Mutations in a nanobody designed against an SMI1/KNR4 family protein

The target is an SMI1/KNR4 family protein from an unclassified Butyrivibrio, possibly a single domain of it.

Target sequence: MNVFNLINKKYKEKISLQEPLNCDDTLPKELIAILGHSNGIMEIMIHPKTGEMMEIGWIIYPYDEIKKWSSYYQNKYGLSGVVFSDDGAGNPFYLFDGKVYEYDPIDNESELIADSLEEFFRN

Starting nanobody, numbered sequentially along the chain: QVQLQESGGGLVQPGGSLRLSCAASGFTFSIRAMRWYRQAPGEEREFVAFISSSGGRTNYADSVKGRFTISRDNGKNTLYLQMNSLKPEDTAVYFCVAPGRFRDFSWGQGTQVTVSS

Here is the predicted structure of the unmutated complex.
Amino acid sequence: MNVFNLINKKYKEKISLQEPLNCDDTLPKELIAILGHSNGIMEIMIHPKTGEMMEIGWIIYPYDEIKKWSSYYQNKYGLSGVVFSDDGAGNPFYLFDGKVYEYDPIDNESELIADSLEEFFRN
Amino acid sequence: QVQLQESGGGLVQPGGSLRLSCAASGFTFSIRAMRWYRQAPGEEREFVAFISSSGGRTNYADSVKGRFTISRDNGKNTLYLQMNSLKPEDTAVYFCVAPGRFRDFSWGQGTQVTVSS
Repeated sequence: MNVFNLINKKYKEKISLQEPLNCDDTLPKELIAILGHSNGIMEIMIHPKTGEMMEIGWIIYPYDEIKKWSSYYQNKYGLSGVVFSDDGAGNPFYLFDGKVYEYDPIDNESELIADSLEEFFRN
Repeated sequence: QVQLQESGGGLVQPGGSLRLSCAASGFTFSIRAMRWYRQAPGEEREFVAFISSSGGRTNYADSVKGRFTISRDNGKNTLYLQMNSLKPEDTAVYFCVAPGRFRDFSWGQGTQVTVSS
């Protein structure tokens, strides 16, 4: 039910949580709820040779990155939706009408990935 | 601990087939695009194939198009490369590659593919 708890339970020691942010915004409610627990969720691992913490990428963008990338893709590619993450290869994930899509800016194509943010992380 | 472990390589005659596997652990495999790279002795690493997080999009180096097929099973956290119609120039160590925020990474030893008569 709570998407933050699903992510946290699934990836607990492999994520870095951030300070909560209570935003009063038009973002989808499921993202607002996540940000209220953690303003972005960074995936991490320990470098196998150096022992240093490495940042893999955002599982959930912080608020400022959500706004930045949503505006960027809207302005440059006409993408309608809320960009909340990416696949690490330049293809953003976005929410539109409650569903999760992945956008390919090279081919200008979107793919339906999941019917909800919860399903996207339940896997 | 090993995060990416390649297997399935071997010695094969020209025209033969091999299927490589990459067992992934320790990261969010199902939401990450994945790649295969290869490296022949004395050469730089060369892109081979790309697959999106869901598996719905793929892309290939021109040298392998029509012969290689990348796939994934997100339920098993495993990446695959089906290699058909193998040629001597496909001889290389093959690596599965995961994205990182600042750079891609491969932590496994790779798997050797040798195509020779």

All structures and binding outcomes here are computed predictions, and none is measured experimentally.

Trial 1. F27L/R57K changes the starting binder's Phe27 in CDR1, which grazes target Glu43 and Ile56, and Arg57 in CDR2, which forms salt bridges with target Asp104 and Asp107. The predicted effect is strongly negative, and the variant cannot be placed reliably on the target. Lysine keeps the charge but may bridge the aspartates less well than arginine's broad guanidinium group.

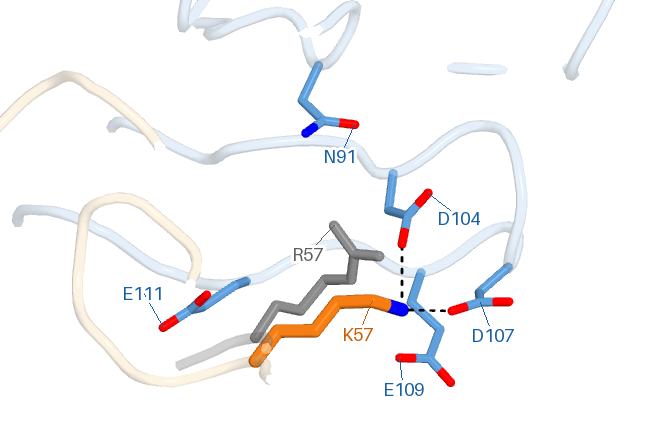
R57K near target Asp104 and Asp107, with the old side chain gray, the new one orange and target residues blue. Dashes in these pictures mark polar contacts in a single prediction; only those that persist from model to model count as bonds in the text.

Trial 2. R32F/R101A replaces binder Arg32, which pairs with target Glu43 and hydrogen-bonds to the Asp86 backbone, and Arg101 in CDR3, which pairs with target Glu55 and lies against Met42. The variant is predicted to bind far more weakly. No dependable pose emerges, plausibly because neither replacement can complement these acidic residues.

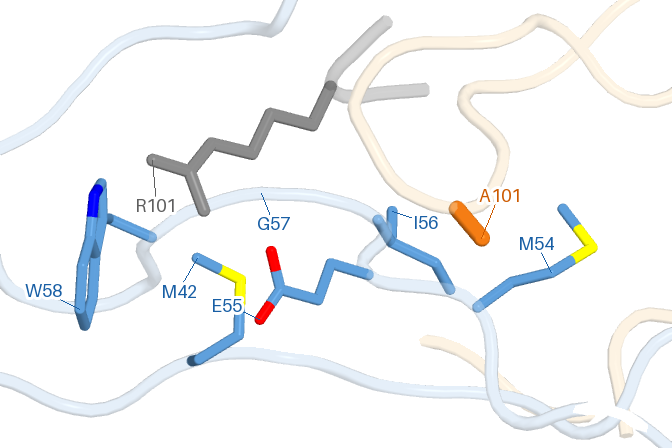
R101A near target Met42 and Glu55, with the variant laid onto the earlier pose.

Trial 3. S52T/D104P alters binder Ser52, which only brushes target Glu102, and binder Asp104, which has no consistent partner. The mutations are expected to hurt, and the pose becomes uncertain. The original contacts do not explain this, although proline may constrain CDR3 unfavorably.

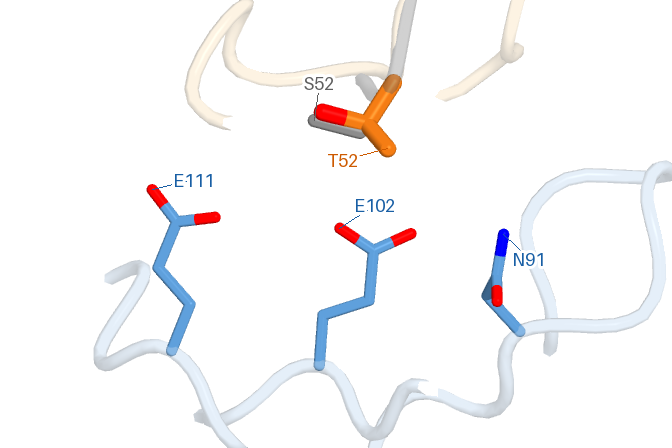
S52T near target Asn91, Glu102 and Glu111.

Trial 4. I31Y/G100I enlarges binder Ile31, which rests on target Phe93 and Phe120, and Gly100, which skims target Ile56. The modelled interaction gets much weaker, with no well-defined pose. Either larger side chain might crowd the interface.

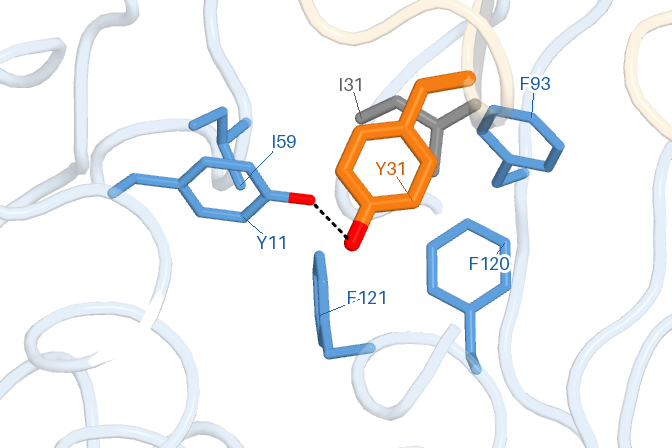
I31Y near target Phe93 and Phe120.

Trial 5. A33V/P99Q changes binder Ala33, which meets target Asp87 through packing and a backbone hydrogen bond, and Pro99, which sits against target Gly88. A large negative effect is predicted, and the binder's placement is unreliable. A branched valine may fit poorly so close to this target loop, but glutamine could also be responsible.

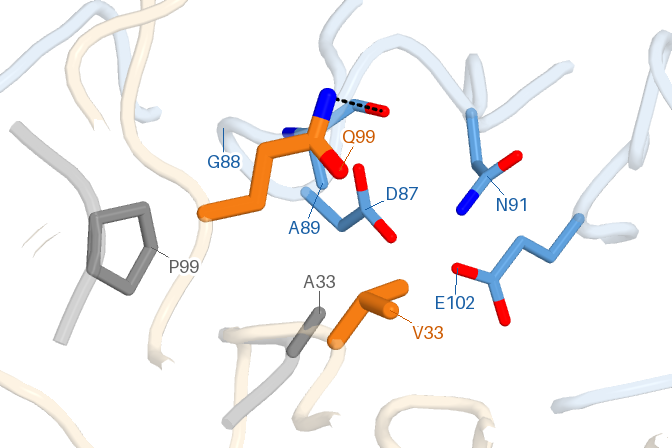
A33V/P99Q beside target Asp87, Gly88 and Ala89.

Trial 6. R103K/F105T substitutes binder Arg103, which makes no lasting target contact, and Phe105, which leans on target Met54. The pair is expected to hurt considerably. The complex is not modelled with confidence, perhaps because small, polar threonine cannot cover the methionine as an aromatic ring does.

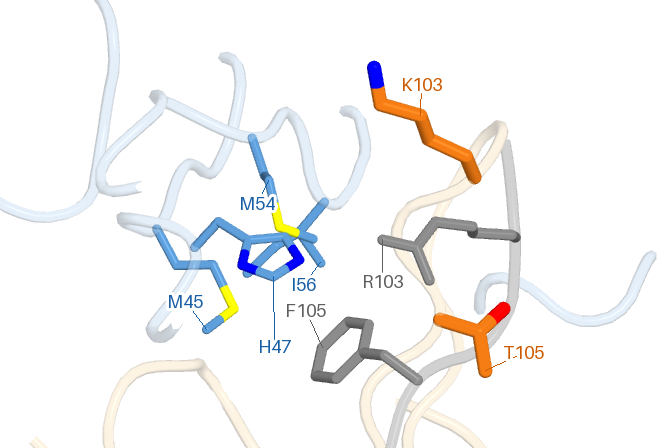
R103K/F105T near target Met45, Met54 and Ile56, with the variant laid onto the earlier pose.

Trial 7. G56R/G100P replaces binder Gly56 in CDR2 and Gly100 in CDR3, which lightly touch target Glu111 and Ile56, respectively. The modelled interaction gets stronger, and this variant becomes the running best. Arg56 forms a salt bridge with Glu111 and a hydrogen bond to the target's Leu112 backbone, while Pro100 only grazes Gly88. Binder Phe102 gains packing on target Ile56, and Phe105 on His47 and Pro48, although binder Arg101 leaves Met42 and Glu55. The new charge pairing is a likely benefit, but CDR3's rearrangement may also contribute.

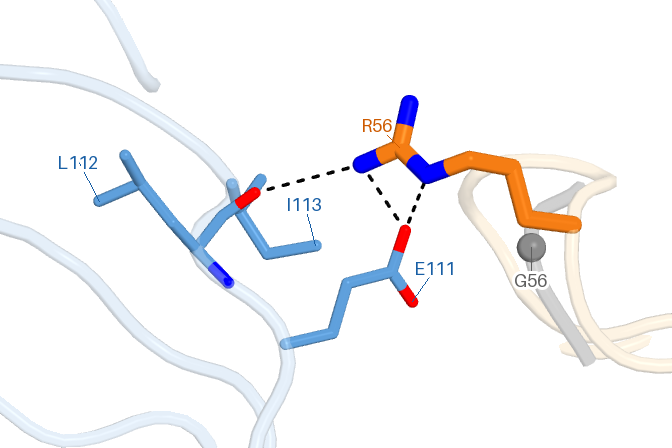
G56R beside target Glu111, Leu112 and Ile113.

Trial 8. G26S/S52N changes binder Gly26, in faint contact with target Lys14, and Ser52, which now has no steady partner. The variant is predicted to bind more tightly than the running best, and both mutations are carried forward. Asn52 hydrogen-bonds to target Glu102 and Glu111, whereas Ser26 remains peripheral and binder Val2 loses contact with target Met45. Asparagine's amide probably reaches carboxylates that serine, or the threonine of trial 3, cannot engage as well.

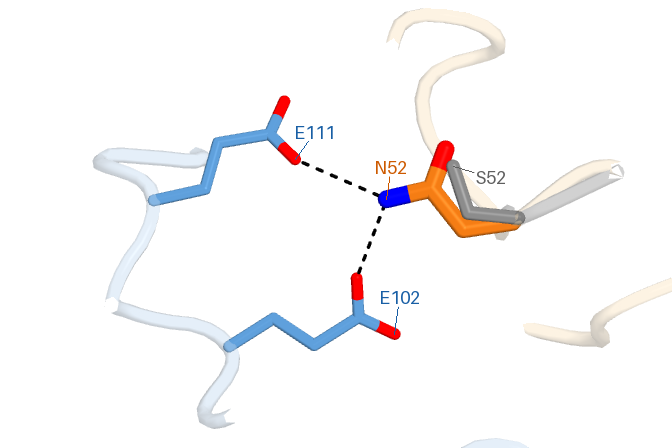
S52N with target Glu102 and Glu111.

Trial 9. R32L/F105P removes binder Arg32, still bonded to target Glu43 and the Asp86 backbone, and Phe105, now spread over target Met45, His47, Pro48, Met54 and Ile56. Predicted binding is much weaker than for the running best, and no trustworthy pose remains. Losing the salt bridge, the aromatic packing or both could account for this.

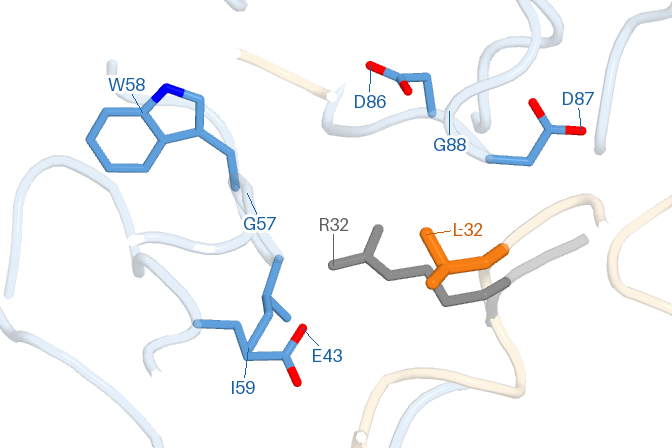
R32L near target Glu43 and Asp86.

Trial 10. S53R/P99R puts arginines in place of binder Ser53, which brushes target Phe93, Glu102 and Ile113, and Pro99, which lies on target Gly88. The predicted effect is markedly negative. Arg53 packs against Phe93, Ile113 and Phe120 and bonds to the Phe120 backbone, while Arg99 packs and hydrogen-bonds at target Ile56. However, binder Ile31 loses Phe93, Arg56 loses its Leu112 bond, and Arg101 loses a salt bridge with target Asp86. The long side chains appear to displace established contacts while bringing charge to nonpolar surfaces.

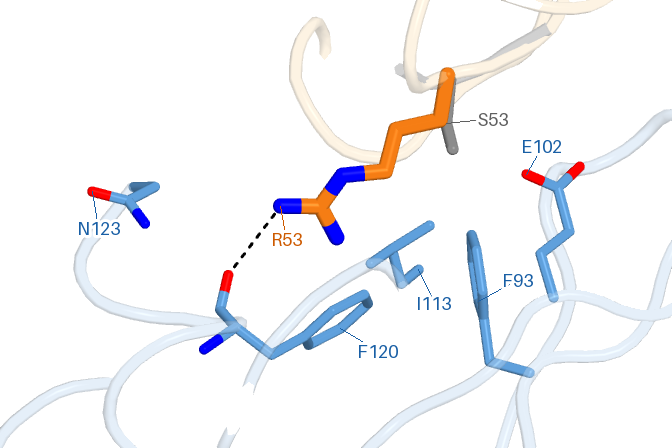
S53R near target Phe93, Ile113 and Phe120.

Trial 11. P99Y/P100G replaces the binder's adjacent CDR3 prolines, the first packed against target Gly88 and the second barely reaching it. The mutations are expected to help, giving a new running best. Tyr99 covers target Gly88 and Ala89, and the restored Gly100 makes only light contact. Binder Arg101 gains packing on target Tyr61 and a backbone bond with Ile56, and Phe102 reaches Met42. Binder Arg32 loses its bond to target Asp86, Arg57 its bridge to Asp107, and Phe105 its Met54 contact. The flat ring may suit these small target residues, while glycine may let the loop settle.

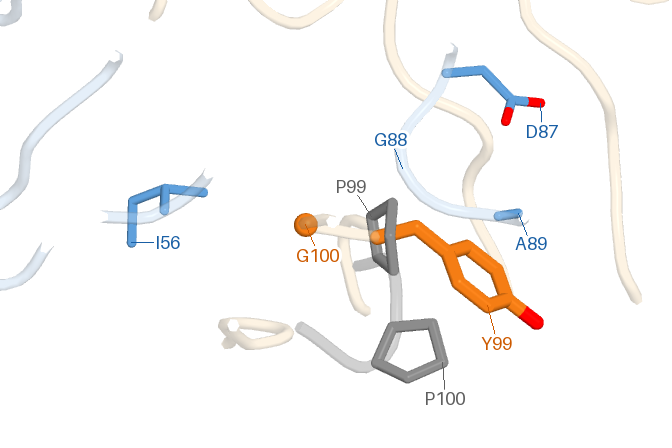
P99Y/P100G beside target Ile56, Gly88 and Ala89.

Trial 12. T28K/G100L changes binder Thr28, which hydrogen-bonds to target Glu43 and touches Ile59, and Gly100, which skims target Ile56 and Gly88. The modelled interaction weakens sharply. Lys28 contacts target Tyr11 and bonds to Glu43 through its backbone, but approaches the like-charged target Lys10. Leu100 packs on Ile56, while binder Phe102 loses its backbone bond there and Arg101 trades target Tyr61 for Glu55 and Ile56. Charge repulsion and a displaced CDR3 are both plausible causes.

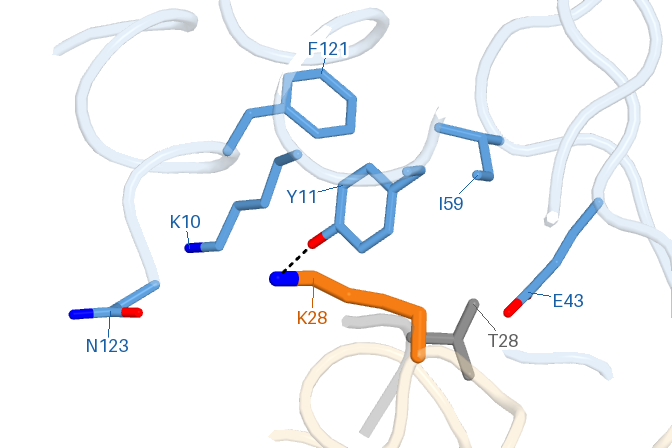
T28K near target Lys10, Tyr11 and Glu43.

Trial 13. F27L/F102W alters binder Phe27, now grazing target Tyr11, and Phe102, which lies across target Met42, Glu55, Ile56 and Gly57 with a backbone bond to Ile56. This variant is predicted to bind much more weakly. Leu27 packs and hydrogen-bonds with Tyr11, and binder Arg57 regains target Asp107, but Trp102 retains only packing on Ile56. Binder Arg101 loses target Tyr61, and Arg103 loses Glu55 and Ile56. Tryptophan may be too bulky here, although F27L, also present in trial 1, could share the cost.

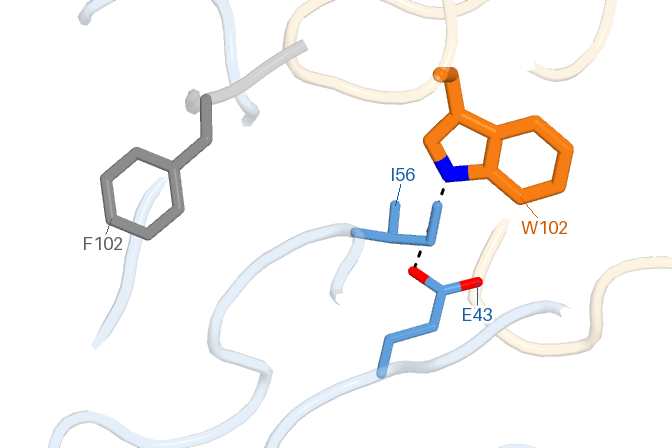
F102W near target Glu43 and Ile56, with the old binder laid onto the new pose.

Trial 14. A33I/S54G changes binder Ala33, still against target Asp87, and Ser54, which hydrogen-bonds to target Glu111. The pair is expected to hurt substantially. Ile33 keeps the Asp87 contacts and reaches target Ala89, but binder Tyr99 loses Gly88 and Ala89. Gly54 lacks the bonding hydroxyl, and binder Asn52 loses target Glu102. Isoleucine probably crowds out the tyrosine while the polar network in CDR2 loosens.

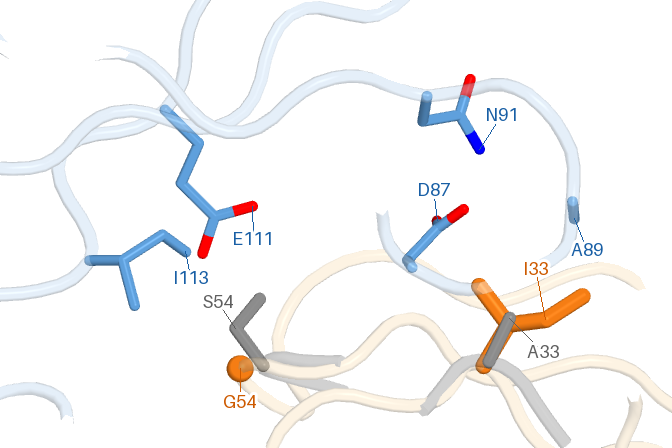
A33I/S54G near target Asp87, Ala89 and Glu111.

Trial 15. R32K/S54N makes conservative swaps at binder Arg32, paired with target Glu43, and Ser54, bonded to target Glu111. The predicted effect is large and negative, leaving the binding geometry unresolved. Preserving charge and polarity is apparently not enough, and side-chain shape may matter at either position.

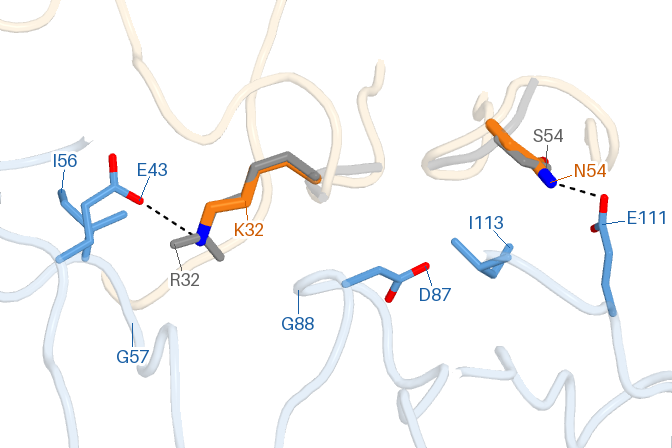
R32K/S54N near target Glu43 and Glu111.

Trial 16. S53R/Y99G replaces binder Ser53, now resting on target Phe93, and Tyr99, which covers target Gly88 and Ala89. The modelled interaction becomes far weaker. Arg53 repeats its contacts from trial 10, while Gly99 scarcely touches target Asp87 and Gly88. Binder Arg57 regains target Asp107, but Arg103 loses its bond to the Glu55 backbone. Losing the ring and placing charge on a nonpolar patch may both be costly.

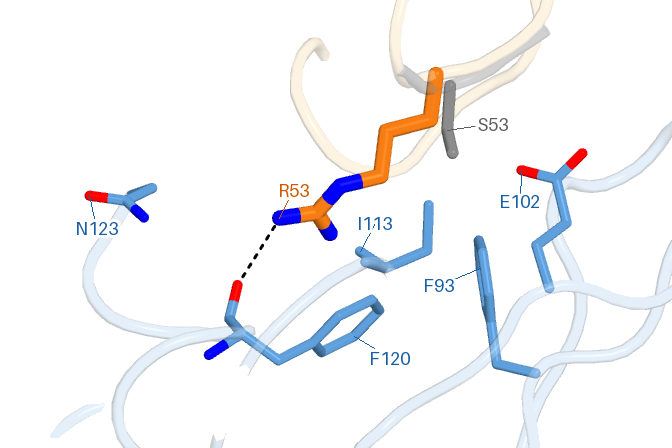
S53R near target Phe93, Ile113 and Phe120.

The best design overall comes from trial 11 and carries G26S/S52N/G56R/P99Y. It has a confidently modelled interface and is predicted to bind far more tightly than the starting nanobody.

Final sequence: QVQLQESGGGLVQPGGSLRLSCAASSFTFSIRAMRWYRQAPGEEREFVAFINSSGRRTNYADSVKGRFTISRDNGKNTLYLQMNSLKPEDTAVYFCVAYGRFRDFSWGQGTQVTVSS

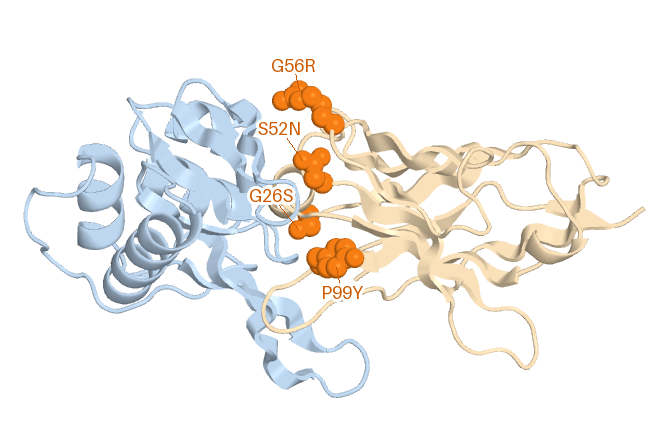
The final complex, with the target pale blue, the binder pale orange and side chains that differ from the start as orange spheres.

Because every trial pairs mutations, preferences at individual positions remain inferences. For the target's acidic residues, the predictions favor binder arginines: Arg32 at Glu43, Arg56 at Glu111, Arg57 at Asp104 and Arg101 at Asp86. Compact hydrogen-bond donors support them, with binder Thr28 at Glu43, Asn52 at Glu102 and Glu111, and Ser54 at Glu111.

On the less polar surfaces, the predictions favor binder Ile31 against target Phe93 and Phe120, Tyr99 over Gly88 and Ala89, Phe102 across Met42 and Ile56, and Phe105 and framework Trp107 around Met45. Small residues are preferred at binder positions 33, 53 and 100, with Ala33 bonding backbone to backbone with target Asp87. The predictions argue against bulk at those positions, tryptophan at 102, loss of the ring at 99 or 105, lysine in place of Arg32 or Arg57, and positive charge near target Lys10.